# Fitting a nanobody to a LAGLIDADG homing endonuclease

The site on this target, a LAGLIDADG homing endonuclease domain-containing protein from Dikarya, posed a mixed chemical problem. Its helices presented hydrophobic side chains among acidic and basic ones, next to a strand with available backbone groups. A binder had to cover the greasy surface without stranding the polar groups around it. All structures and binding effects here were computed, and none was tested in an experiment.

Target sequence: MQLPCFNEFKELFYVLNEKIIPDNIYEILTPRSLAFWIMDDGSRQGDGLHISVYAFSNIEKLIFTLENKFNLKCSIHYNRDNQPRIYIFKESMETLRSLVKPYFIKEMLYKLGK

Starting nanobody: QVQLQESGGGLVQAGGSLRLSCAASGTISSKNTMGWYRQAPGKEREFVAAIFSGGSTAYADSVKGRFTISRDNAKNTVYLQMNSLKPEDTAVYYCAVRLYSPSGYRIDLYWGQGTQVTVSS

Residues were numbered sequentially along each chain, without an antibody numbering scheme. Every mutation was in the nanobody, and each design was built from and compared with the parent sequence, the best one up to that point.

## 1. F52L and Y100I

F52 in CDR2 lay against the target's E60, K61 and F64, while Y100 in CDR3 rested on E60. With both rings replaced by aliphatic side chains, predicted binding was far weaker. The model could not place the nanobody reliably. Smaller side chains may have covered the helix poorly, though neither mutation was isolated.

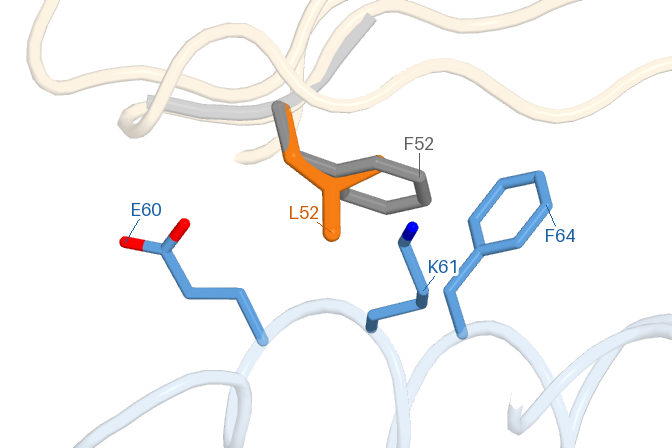
F52L on the parent's pose near target E60, K61 and F64, with the old side chain gray, the new one orange and target residues blue. Here and below, any dashes link polar atoms that lie close in one sampled model; the text follows the consensus of the predictions, so the two can differ.

## 2. S103D

S103 in CDR3 only grazed the target's Y78. The aspartate design came out behind in the prediction, and its position on the target was uncertain. Bringing a charge near an aromatic surface may have been costly.

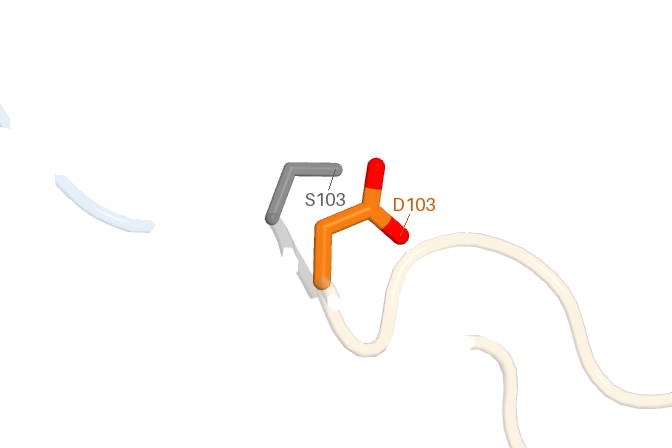
S103D, with no target residue near enough to draw.

## 3. K31N and S56T

K31 in CDR1 brushed the target's E60, and S56 in CDR2 hydrogen-bonded to its K61. This design was expected to be a much weaker binder. No dependable binding mode emerged. Losing a positive charge near E60 was one possible cause, but the mutations could not be separated.

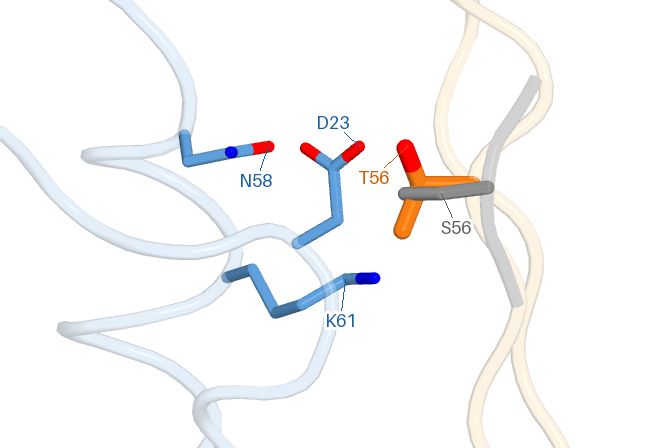
S56T on the parent's pose, with target D23, N58 and K61.

## 4. S53N

S53 in CDR2 hydrogen-bonded to the target's E60 through both backbone and side chain. Asparagine was predicted to destabilize the complex greatly, leaving no well-defined arrangement. Its longer amide may have been unable to reproduce the serine's bonding geometry.

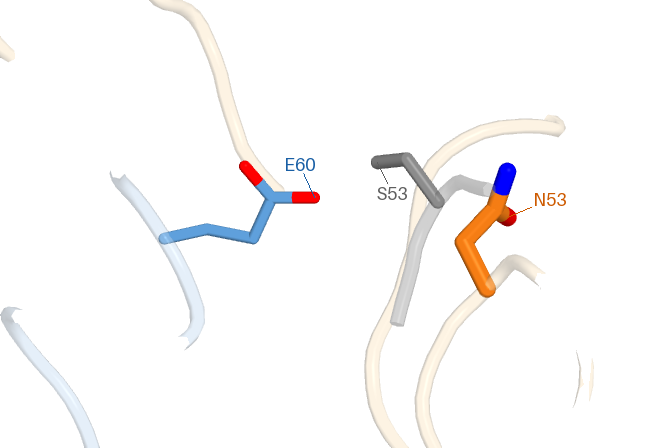
S53N beside target E60.

## 5. S53F and Y105F

These mutations removed the hydroxyls of S53, bonded to the target's E60, and of Y105 in CDR3, which leaned on the target's H77. The design came out far behind in the prediction and could not be positioned with confidence. Phenylalanine offered E60 no side-chain donor, although either mutation could have been responsible.

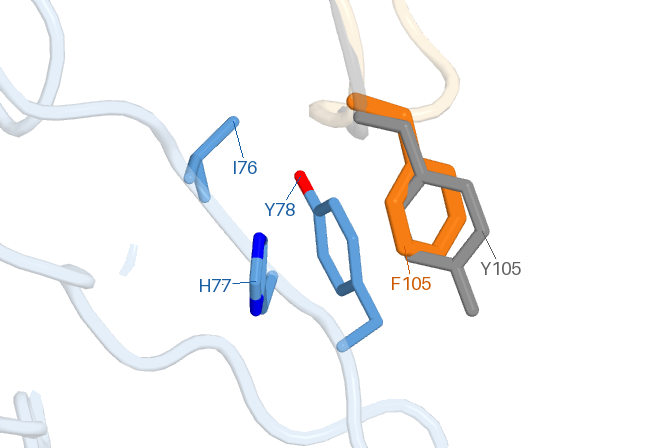
Y105F with target I76, H77 and Y78.

## 6. S103I

The light touch between S103 and the target's Y78 was revisited with isoleucine. The mutation was expected to hurt, and the modeled placement was unreliable. Since aspartate had also fared poorly, size or loop shape may have mattered more than charge.

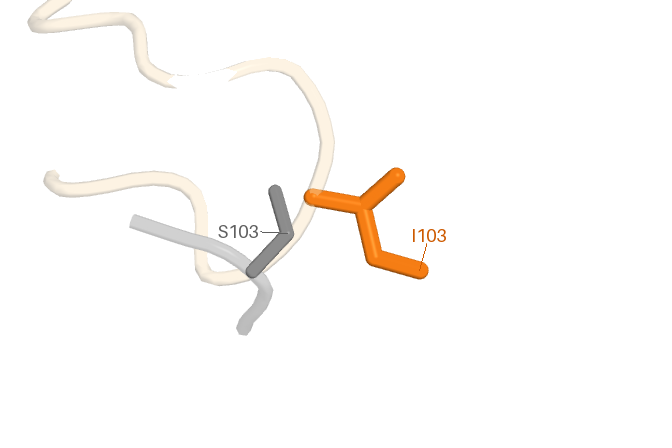
S103I, with no target residue within drawing range.

## 7. A50I

The methyl group of A50 in CDR2 sat against the target's F64. With isoleucine there, predicted binding was much weaker. No convincing complex formed in the model, plausibly because the branched side chain crowded the space that F64 occupied.

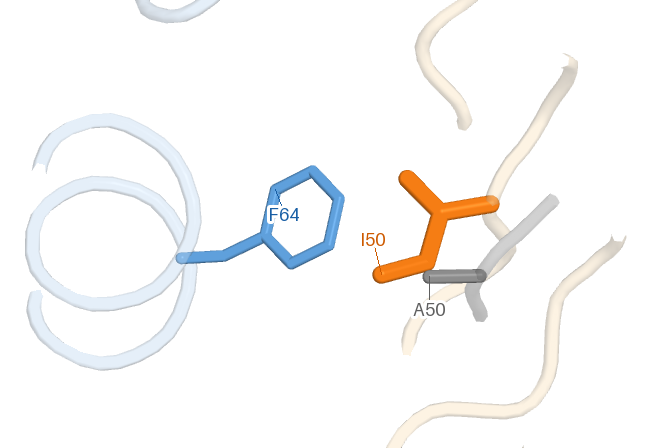
A50I next to target F64.

## 8. S56N and Y105F

S56 hydrogen-bonded to the target's K61, and Y105 lay on its H77. Together, the mutations were predicted to destabilize the complex severely, and the binding mode was unresolved. Y105F had now appeared in two poor designs, but never alone.

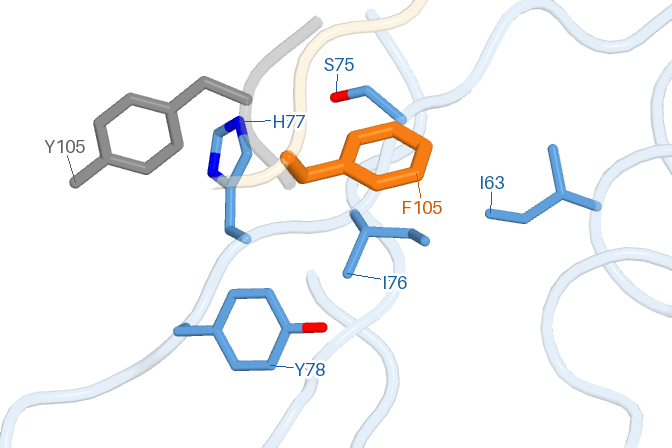
Y105F on the parent's pose, with target I63, S75, I76, H77 and Y78.

## 9. S53H and Y105R

Histidine replaced the serine bonded to the target's E60, and arginine replaced the tyrosine on its H77. The design was expected to be a stronger binder and became the parent sequence.

The new side chains made only light contact, H53 with E60 and R105 with the target's I76 and Y78. Elsewhere, the nanobody's K31 formed a salt bridge with E60, T33 met F64, and the S103 backbone bonded to Y78. F52 lost its packing on E60, S56 its bond to K61, and G104 its backbone bond to I76. The gain probably reflected this resettling of the interface and could not be assigned to either mutation.

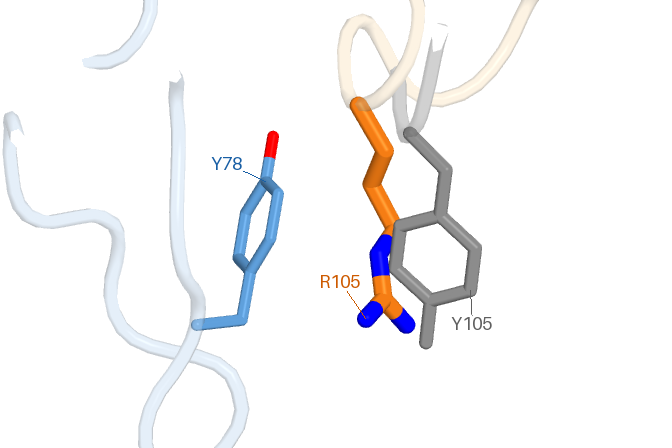
Y105R near target Y78, with the earlier binder laid onto the variant's pose.

## 10. S56G and S103A

S56 now only skimmed the target's D23 and K61, while S103 bonded to Y78 through its backbone. Trimming both serines made predicted binding weaker. A103 kept the backbone bond, but G56 had no lasting contact. That lost contact or a more flexible CDR2 may have contributed.

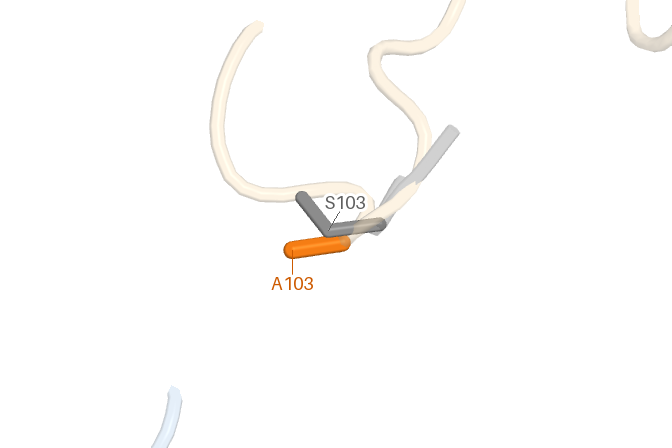
S103A, with no target residue close enough to show.

## 11. S56T

S56, at the fringe of the target's D23 and K61, gained a methyl group. The design came out ahead in the prediction, and the mutation was carried forward. T56 lightly touched D23, N24 and K61, and the nanobody's R105 gained a hydrogen bond to the target's N82. Threonine may have added surface while keeping a hydroxyl. Design 3 had included the same mutation, but with K31N and a different parent sequence.

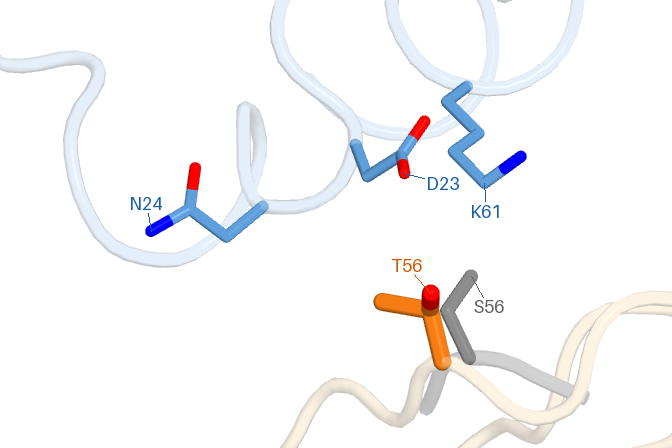
S56T with target D23, N24 and K61.

## 12. T56V and Y100P

T56 bordered the target's D23, N24 and K61, and Y100 covered E60. The pair of mutations was expected to hurt badly, and the model found no trustworthy placement. Valine removed a hydroxyl from polar surroundings, while proline removed a ring and constrained CDR3. Either could have been the cause.

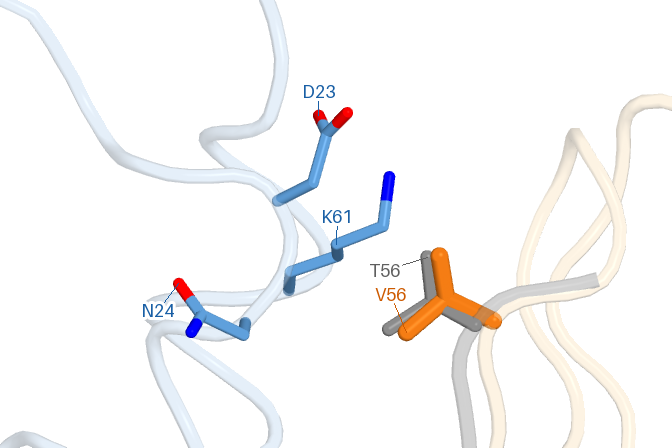
T56V with target D23, N24 and K61.

## 13. G54D

G54 in CDR2 had no persistent contact with the target. Aspartate was predicted to stabilize the complex and joined the parent sequence. D54 formed a salt bridge with the target's K61, and T56 hydrogen-bonded to the same lysine, although R105 lost its bond to N82. The pairing with K61 apparently outweighed repulsion from the target's nearby D23.

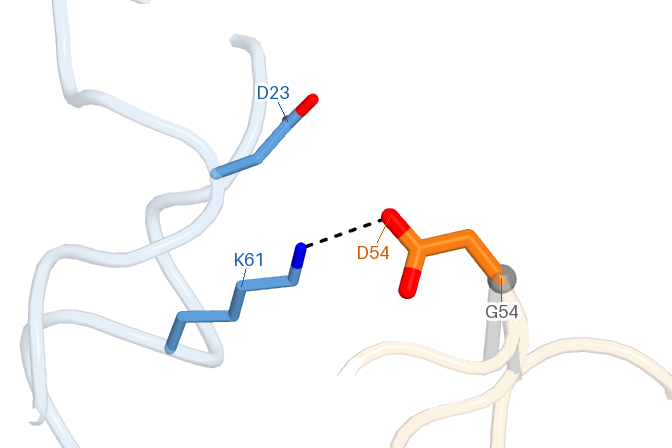
G54D with target D23 and K61.

## 14. Y59F

Y59 in CDR2 made glancing contact with the target's Y26. Without its hydroxyl, predicted binding was essentially unchanged, and the parent sequence was kept. F59 touched Y26 just as lightly, suggesting that the hydroxyl contributed little.

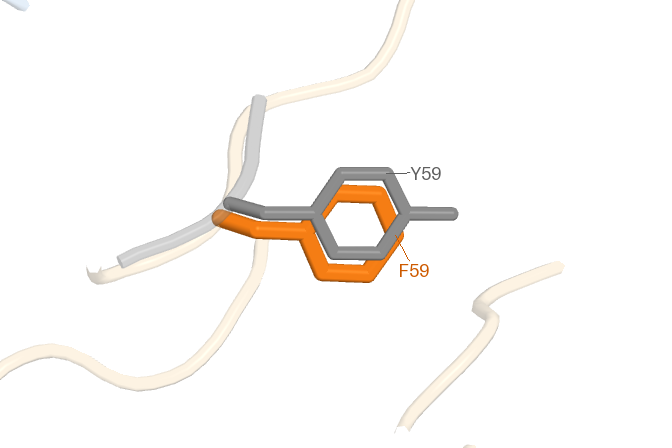
Y59F, with no target residue near enough to appear.

## 15. T33Y and R105I

T33 in CDR1 contacted the target's F64, and R105 by now lay along its Y78. The design was expected to be a stronger binder, and both mutations were carried forward.

Y33 set a ring against F64, while I105 nestled against the target's I76 and Y78. The nanobody's F52 regained E60, A58 reached F64, and T56 traded its hydrogen bond to K61 for packing. K31 no longer packed against E60, nor R98 against F64. Better coverage of hydrophobic surface was a likely reason for the gain, though the mutations were made together.

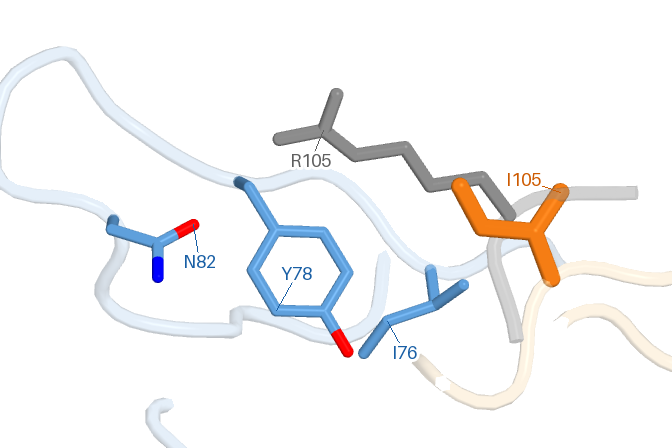
R105I with target I76, Y78 and N82.

## 16. D54Y and Y59P

D54 paired with the target's K61 close to D23, and Y59 brushed Y26. This design came out far behind in the prediction, with no credible binding mode. Tyrosine could not supply the salt bridge, and proline may have distorted the strand leaving the CDR2 loop.

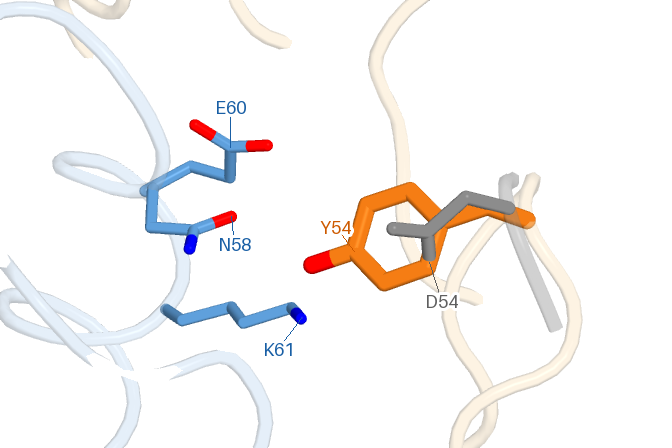
D54Y with target N58, E60 and K61.

## 17. Y33F

Y33, resting on the target's F64, lost only its hydroxyl. Predicted binding was far weaker. F33 still met F64, but in CDR3, I105 lost the target's Y78, and R106 lost both its packing on I63 and its bond to the C74 backbone. A regained T56 bond to K61 and an R98 salt bridge with the target's E67 did not compensate. The hydroxyl may have helped position CDR3, but the contacts did not show how.

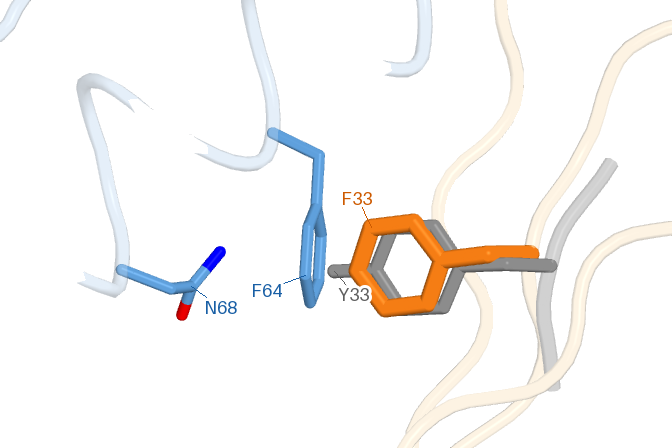
Y33F with target F64 and N68.

## 18. Y100E and R106E

Y100 lay on the target's E60. R106 ran along its I63, formed a salt bridge with E67 and bonded to the C74 backbone. The double glutamate design was expected to be a much weaker binder.

E100 made no stable contact, and E106 only grazed the target's S75. K31 lost its salt bridge with E60 and S103 its hold on Y78, although T56 bonded to K61 and R98 paired with E67. Repulsion from the target's glutamates was the likely problem.

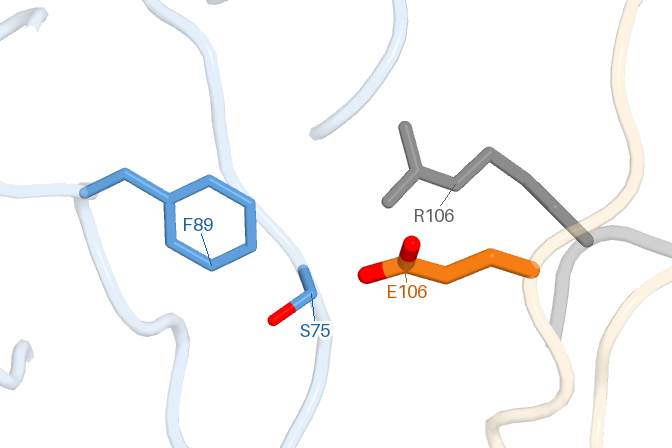
R106E near target S75 and F89, with the earlier binder laid onto the variant's pose.

## 19. Y33F and Y100I

Both the tyrosine on the target's F64 and the one on its E60 were replaced. The mutations were predicted to destabilize the complex substantially. F33 and I100 kept those partners, but K31 and F52 lost their interactions with E60. T56 again switched from packing to hydrogen bonding with K61, and R98 paired with E67. Because Y33F alone had already been costly, the effect of Y100I remained unclear.

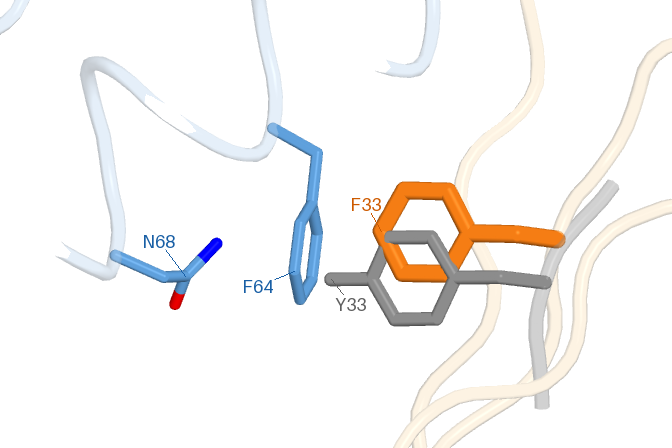
Y33F beside target F64 and N68.

## What the predictions favored

Design 15 was the best overall, differing from the start by T33Y, S53H, G54D, S56T and Y105I. Its interface was modeled with confidence, and it was expected to be a much stronger binder than the starting nanobody.

Final nanobody: QVQLQESGGGLVQAGGSLRLSCAASGTISSKNYMGWYRQAPGKEREFVAAIFHDGTTAYADSVKGRFTISRDNAKNTVYLQMNSLKPEDTAVYYCAVRLYSPSGIRIDLYWGQGTQVTVSS

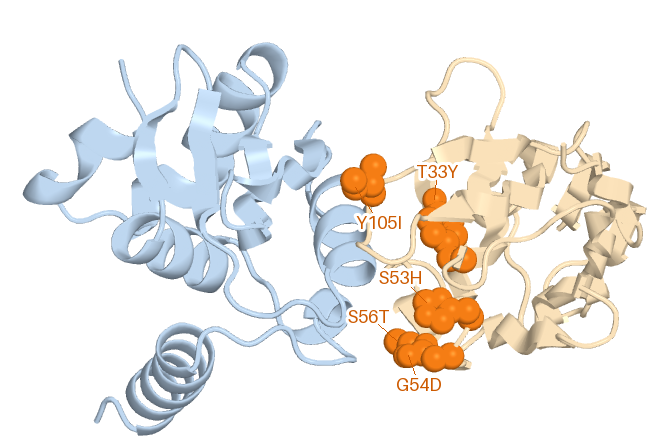
The final complex, with the target pale blue, the nanobody pale orange and the changed side chains as orange spheres.

The predictions favored enclosing the target's F64 with aromatic side chains at nanobody positions 33, 47 and 52 and small ones at 50 and 58. Tyrosine was specifically preferred to phenylalanine at 33. Framework residues Y37 and F47 extended this surface to the target's N68, and F47 also reached Y26, though neither was varied.

Around that core, the favored design matched the target's charges. K31 paired with E60, which H53 and Y100 also covered. D54 and T56 engaged K61, and R106 paired with E67 while reaching I63 and C74. Along the target's strand, a small S103 bonded to Y78 through its backbone, and hydrophobic I105 covered I76 and Y78.

The predictions argued against bulk at 50, aspartate or isoleucine at 103, and asparagine at 53. With less certainty, since the mutations came in pairs, they also disfavored acidic residues facing E60 and E67, prolines at 59 and 100, and loss of the rings at 52 and 100.